The target is bacterial 6,7-dimethyl-8-ribityllumazine synthase.

Target sequence: MAKPPPSVLIIEARYYEDISNELARGATEELRLQGIGFERASVLGALEIPVAVSAAVSAGLLGPRARHQGCVALGCVIRGETSHYDIVAGDSARALLDLGVTHSLPVGKGILTVDNRDQAWVRASVDGKNKGRDAARACAGLMELAREFKRKAGR

Starting binder: SFWREVIAQSWAGESNEYLIPKTEGYLRQLEAEEASDTSGDGAARRRREENMFKSHMMLKLLRAQ

This is the structural model for those sequences.
Amino acid sequence: MAKPPPSVLIIEARYYEDISNELARGATEELRLQGIGFERASVLGALEIPVAVSAAVSAGLLGPRARHQGCVALGCVIRGETSHYDIVAGDSARALLDLGVTHSLPVGKGILTVDNRDQAWVRASVDGKNKGRDAARACAGLMELAREFKRKAGR
Amino acid sequence: SFWREVIAQSWAGESNEYLIPKTEGYLRQLEAEEASDTSGDGAARRRREENMFKSHMMLKLLRAQ
């Protein structure tokens, strides 16, 4: 029996439901195309995403030998609508970087940081910039890179 | 260590325009060390490969604006 198929945990801050739906559509469509399994979890806002990642790591759900070997973070932060925009956008990104580096965890980031709703939609839309797809591709690419480096190290 | 410094700089608000080339430079250093490594030291090779992976991941996260 070969290794179980790869799997990704998608963590979605669903503050803007229509934007979140479109990001998830782009991400899940890309994961399906690559034959990568996924489970979805929701949080309220972008600052909760790294907390959920940390909890998943601590619970043994996320890691190289866990149920999920990578994660995709999806969210949207809009200047002028999100209280303390700079803190929310900056600290969520910094915390994900910290967690990814600390745990050597493949992370695909699709947290939109924009000035208005139209910019958010263009980035989320699967017919537009499709940033959900980009986040899924980044995660999948890092998962493959992790496997390549393990082979090079003789693991 | 490189990672302790860079993560601290990130939390201090250092810009991606600074952190990206710093990380790229570290990755180039690791690649040069890999190319010249004839030691057969498996532990050192594993540490280097992990740091190369972390460098690639950090660059993807920093560039995901």

The structures and outcomes described here are computed predictions, and none has been tested by experiment.

Ser10, in the binder's first helix, makes a backbone hydrogen bond to target Arg94. Could S10L give the binder a tighter hold? No, the predicted hold stays similar, and the start remains the running best. Leucine rests against target Arg94 and Leu97, apparently an even trade for the hydrogen bond.

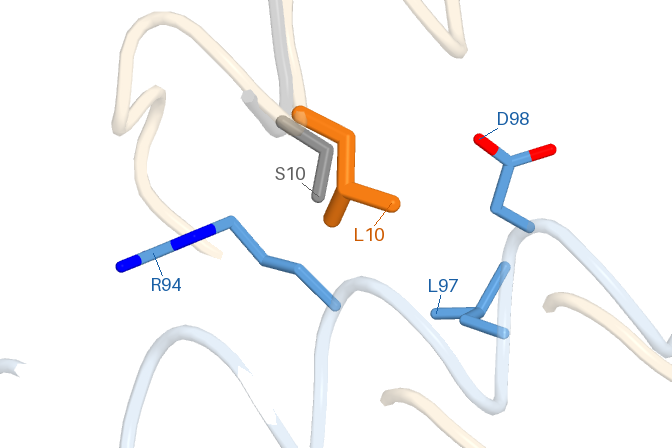
S10L, with the old side chain gray, the new one orange, and target Arg94, Leu97 and Asp98 blue. The close-ups each come from a single predicted structure, whose polar contacts are dashed; the text follows the consensus of the predictions, so the two can differ.

Ala64, at the end of the binder's third helix, grazes target Lys109. Is binding preserved in the A64Q variant? No, predicted binding is reduced, so alanine stays. The variant cannot be placed reliably, and alanine's faint contact does not explain the loss.

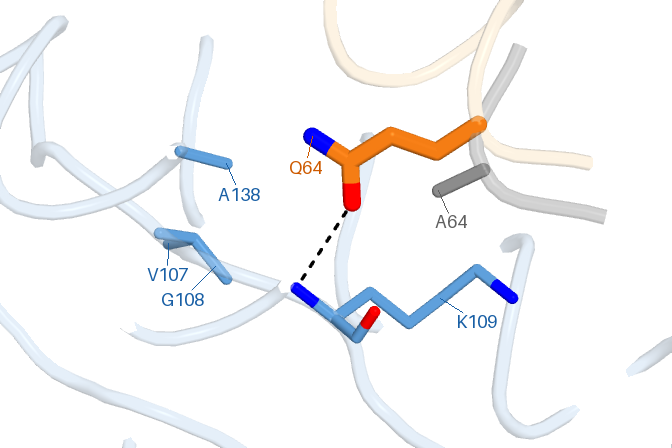
A64Q beside target Gly108 and Lys109.

Phe53, midway along that helix, nestles among target Ser104, Pro106, Leu142, Leu145, Ala146 and Phe149. Would F53N be a gain or a loss? A large predicted loss, and the edit is dropped. No dependable pose emerges, probably because a small polar amide cannot fill this mostly hydrophobic pocket.

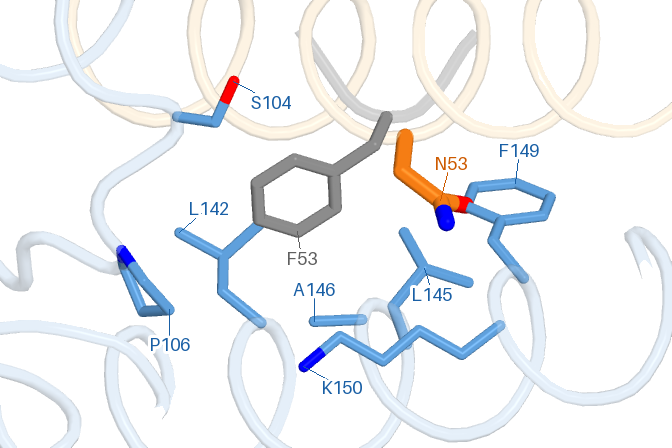
F53N laid onto the earlier design's pose, among target Pro106, Leu142 and Phe149.

One turn along, binder Met57 lies against target Gly100, Val101 and Leu142. If M57Q were made, would you call the result stronger or weaker? Much weaker, by prediction, so the running best stands. The bound arrangement is uncertain, but burying an amide on this nonpolar surface is likely to be costly.

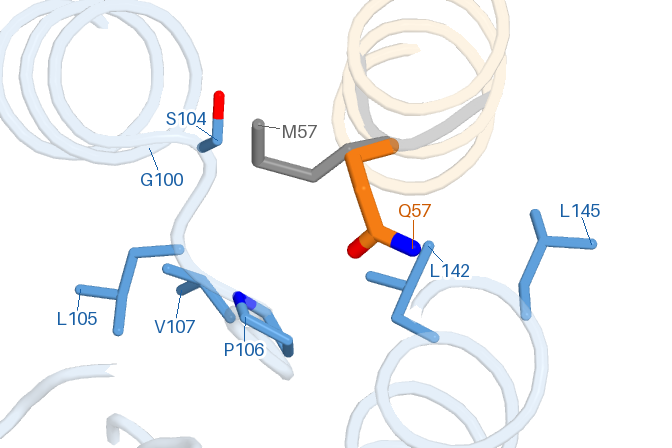
M57Q laid onto the earlier design's pose, near target Gly100 and Leu142.

Lys60, also in the binder's third helix, leans on target Ala138 and Leu142. How does binding shift, if at all, with K60Y? It shifts sharply upward in the prediction, making this the running best. Tyrosine keeps both contacts, adds target Gly108 and hydrogen-bonds to the backbone of target Lys109, while binder Met57 reaches target Leu105. An uncharged ring with a polar tip plausibly suits a nonpolar patch edged by backbone.

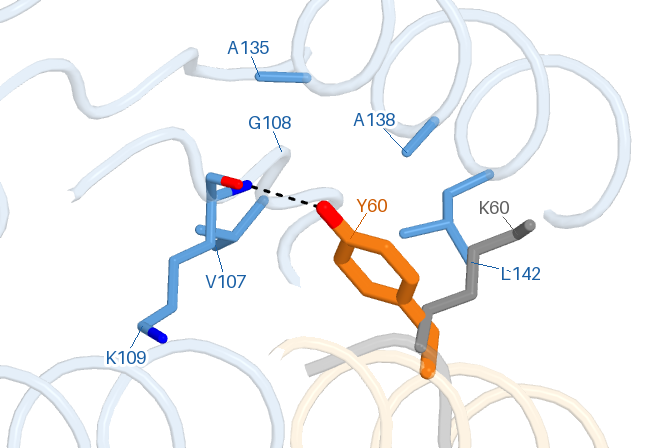
K60Y with target Gly108, Lys109, Ala138 and Leu142.

The binder's terminal Gln65 only brushes target Lys109 and Thr113. Would Q65S strengthen the grip? No, modelled binding stays roughly where it was, and glutamine is kept. Serine still skims target Lys109, suggesting that this end contributes little.

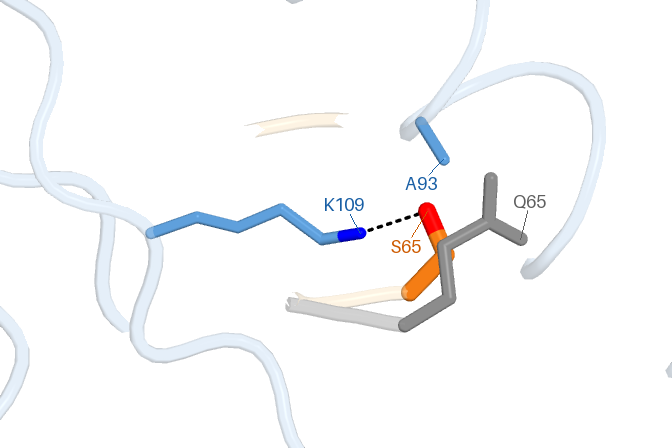
Q65S near target Ala93 and Lys109.

Binder Tyr60 covers target Gly108, Ala138 and Leu142 and bonds to the Lys109 backbone. Could Y60F tighten the hold? No, the predicted hold is far looser, so tyrosine stays. Phenylalanine yields no trustworthy pose. It lacks only the hydroxyl, which suggests that a ring here needs its hydrogen bond.

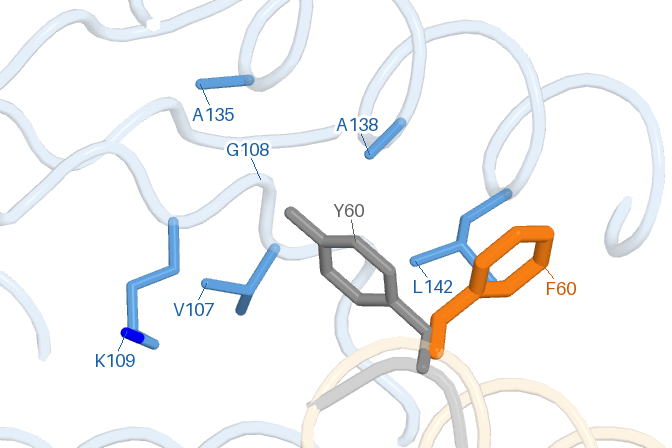
Y60F beside target Lys109 and Ala138.

Is binding preserved when Y60T removes both that hydrogen bond and the ring? No, it is predicted to fall, and the edit is set aside. Threonine touches only target Leu142, and binder Arg45 loses target Ala153. The shorter reach probably accounts for the cost in this version of the binder.

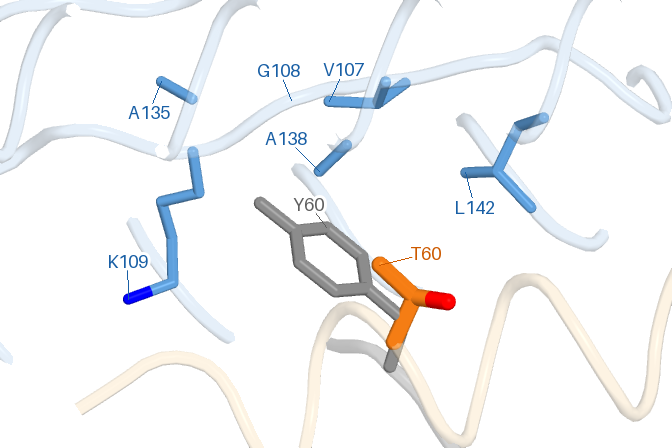
Y60T with target Lys109, Ala138 and Leu142.

Binder Phe53 fills the pocket between target Pro106 and the helix carrying Leu142 and Phe149. Would F53Y be a gain or a loss? Neither one, as modelled, and phenylalanine remains. Tyrosine hydrogen-bonds to the backbone of target Leu142 but gives up Pro106, while binder Met57 parts from target Leu142. The shared aromatic ring seems to be what counts.

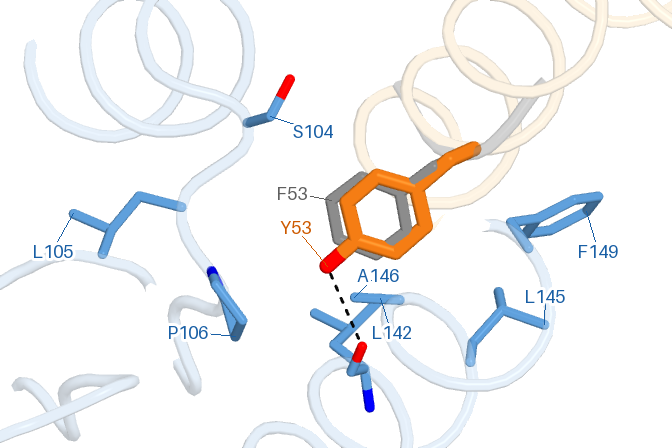
F53Y among target Pro106, Leu142 and Phe149.

In the first helix, binder Trp11 lies over target Arg94 and Ala95 and hydrogen-bonds to Asp98. Would W11E make a stronger or weaker binder? A far weaker one is predicted, so tryptophan stays. Glutamate loses those contacts and puts a negative charge near target Asp98. Repulsion and lost packing probably both contribute.

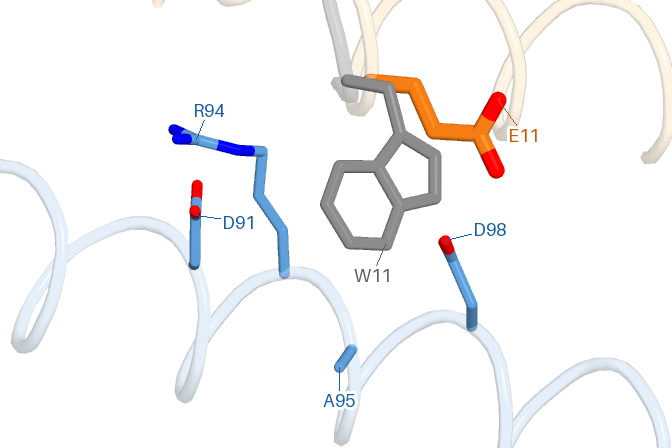
W11E facing target Arg94, Ala95 and Asp98.

Binder Met57 now touches target Gly100, Ser104, Leu105 and Leu142. Which way, if any, does binding shift with M57V? Predicted binding shifts upward, and the edit joins K60Y in the running best. Valine itself contacts just target Gly100, but binder Lys54 gains a hydrogen bond to the backbone of target Thr102, and binder Leu61 meets target Lys109. A compact hydrophobic residue may let the helix seat better.

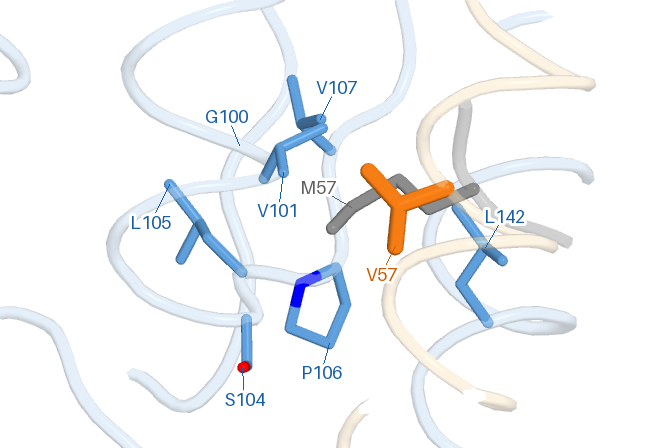
M57V near target Gly100, Ser104 and Leu142.

Trp3, early in the binder's first helix, rests on target Val101. Would W3V strengthen the grip? No, computed binding hardly moves, and tryptophan is retained. Valine reaches the same target residue, so the large ring appears dispensable.

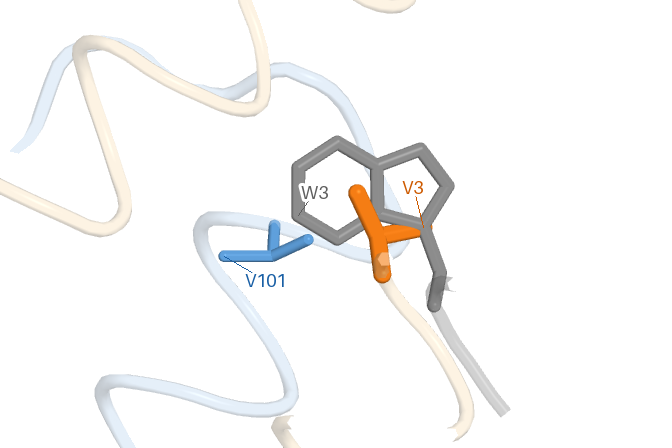
W3V against target Val101.

With Val57 in place, binder Tyr60 still contacts target Gly108, Ala138, Leu142 and the Lys109 backbone. Could Y60T give a tighter hold in this setting? No, the predicted hold stays similar, and the running best is unchanged. Threonine keeps target Ala138 and Leu142. Binder Glu34 loses its salt bridge to target Lys152, and binder Glu49 loses target Phe149 and Ala153. Since this edit hurt alongside Met57, valine may make the binder less reliant on tyrosine.

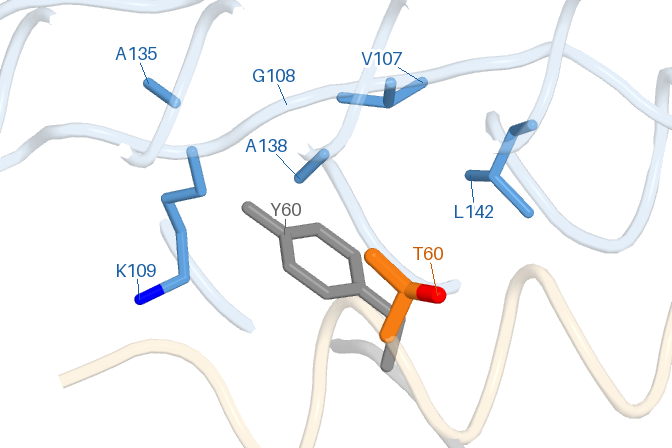
Y60T near target Gly108, Ala138 and Leu142.

Arg45, in the binder's third helix, makes glancing contact with target Lys152 and Ala153. Is binding preserved with R45Q? Yes, it is essentially preserved in the prediction, though the edit is not adopted. Glutamine finds no lasting partner, consistent with a peripheral position.

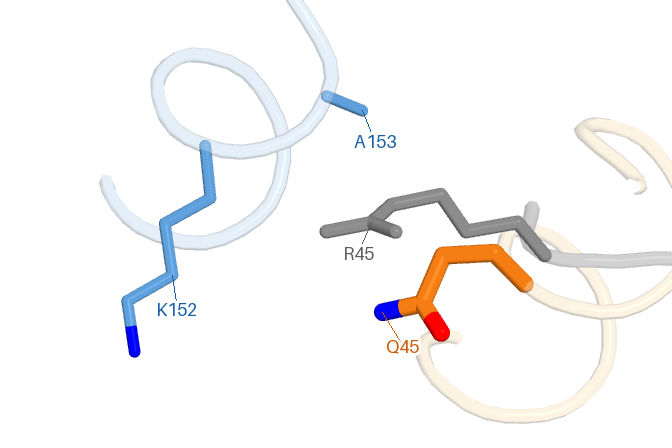
R45Q beside target Lys152 and Ala153.

A turn away, binder Glu49 sits against target Phe149, Lys152 and Ala153. Would E49Y be a gain or a loss? A predicted gain, carried into the running best. Tyrosine meets the same residues, binder Gln65 picks up target Ala93, and the salt bridge from binder Glu34 to target Lys152 disappears. A ring probably covers this patch, including the lysine's hydrocarbon stem, better than a carboxylate does.

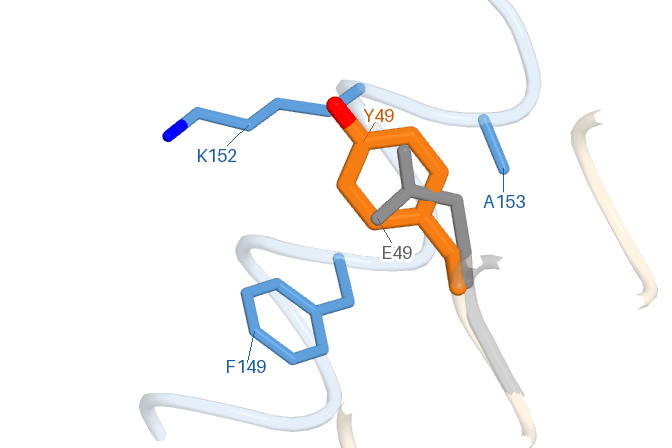
E49Y against target Phe149, Lys152 and Ala153.

Binder Tyr60 now touches target Gly108 and Ala138 and keeps its bond to Lys109. If Y60T were made here, would the result be stronger or weaker? Neither, as predicted binding is comparable, and tyrosine stays. Threonine contacts target Leu142, binder Arg45 bonds to the backbone of target Lys152, and binder Ala64 meets target Lys109. These may offset the losses, which include packing against target Ser104 and Ala93.

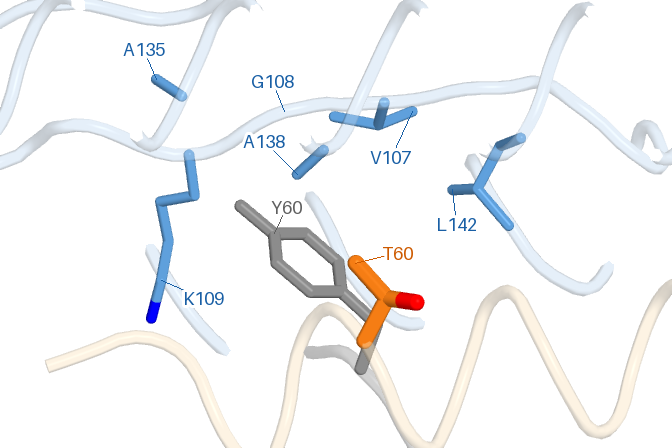
Y60T alongside target Gly108, Lys109 and Leu142.

Binder Phe53 still occupies its pocket between target Pro106 and Phe149. How does binding shift with F53Y on this running best? It doesn't shift appreciably in the prediction, so phenylalanine is kept. Tyrosine again trades target Pro106 for a bond to the Leu142 backbone, and binder Lys54 stops packing against target Ser104. The pocket appears to accept either ring.

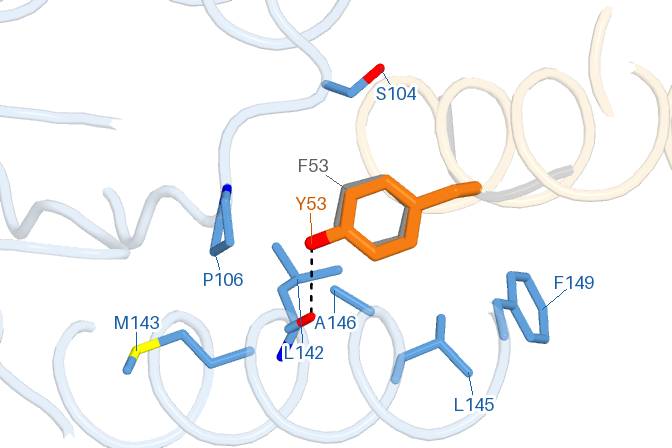
F53Y with target Leu142, Leu145 and Phe149.

Would Y60I strengthen the grip, replacing the ring beside target Gly108, Lys109 and Ala138 with a branched hydrocarbon? No, expected binding stays about level, and the running best holds. Isoleucine settles on target Leu142, and binder Arg45 bonds to the backbone of target Lys152. That may compensate for losing tyrosine's contacts and the packing of binder Lys54 against target Ser104.

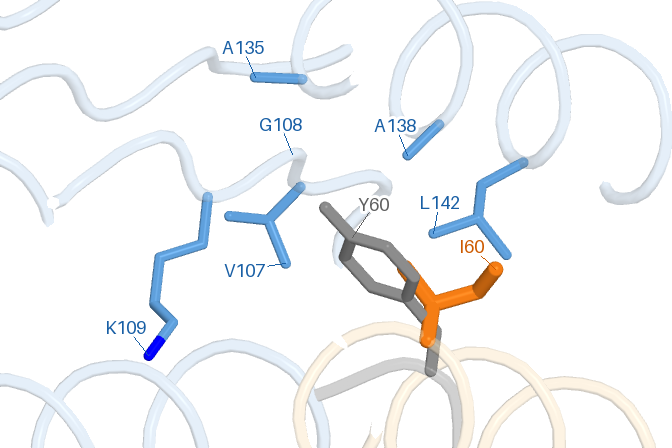
Y60I near target Ala138 and Leu142.

Could Y60S, swapping the same tyrosine for a much smaller side chain, tighten the hold? No, the modelled hold is similar, and tyrosine remains. Serine scarcely reaches target Val107, Ala138 and Leu142. Binder Ala64 gains target Lys109, while packing against target Ser104 and Ala93 is lost. The rest of the interface now seems able to carry the load.

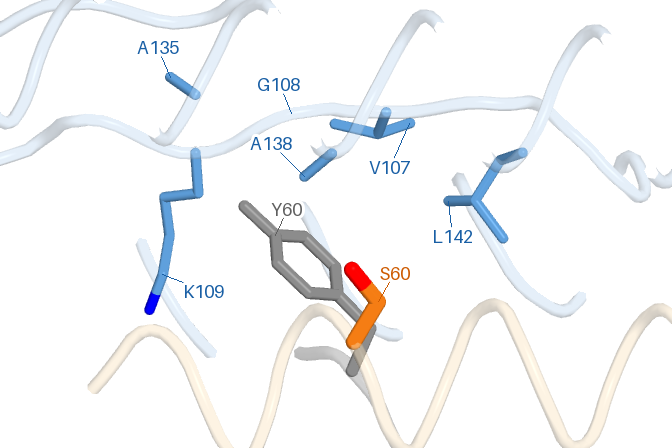
Y60S with target Val107, Ala138 and Leu142.

The best design overall is E49Y+M57V+K60Y, predicted to bind far better than the start.

Final binder: SFWREVIAQSWAGESNEYLIPKTEGYLRQLEAEEASDTSGDGAARRRRYENMFKSHVMLYLLRAQ

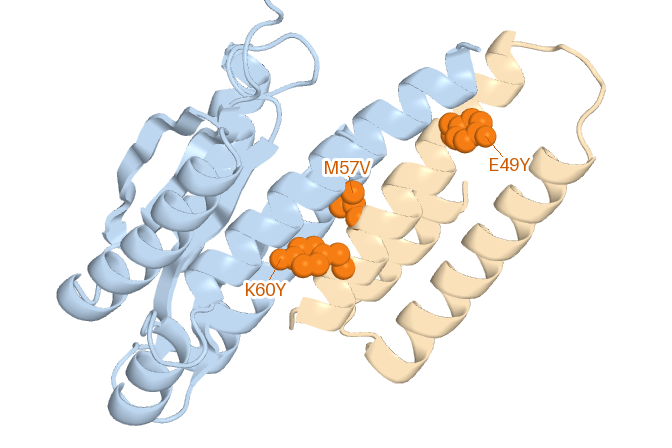
The final complex, with the target pale blue, the binder pale orange and the side chains that differ from the start as orange spheres.

The predictions favor a binder whose third helix presents a largely hydrophobic face. Position 53 needs an aromatic ring, phenylalanine or tyrosine, in the pocket around target Leu142 and Phe149. Position 57 does best with compact valine against target Gly100, and position 49 prefers tyrosine to glutamate. Tyrosine at position 60 reaches the backbone of target Lys109, although threonine does about as well once Val57 is present, as do isoleucine and serine with both Val57 and Tyr49. On the first helix, the predictions favor keeping Trp11 beside target Asp98, while binder positions 3, 10, 45 and 65 tolerate the edits tried. They argue against polar amides at positions 53 and 57, a negative charge at 11, phenylalanine at 60 (tried only with Met57) and glutamine at 64.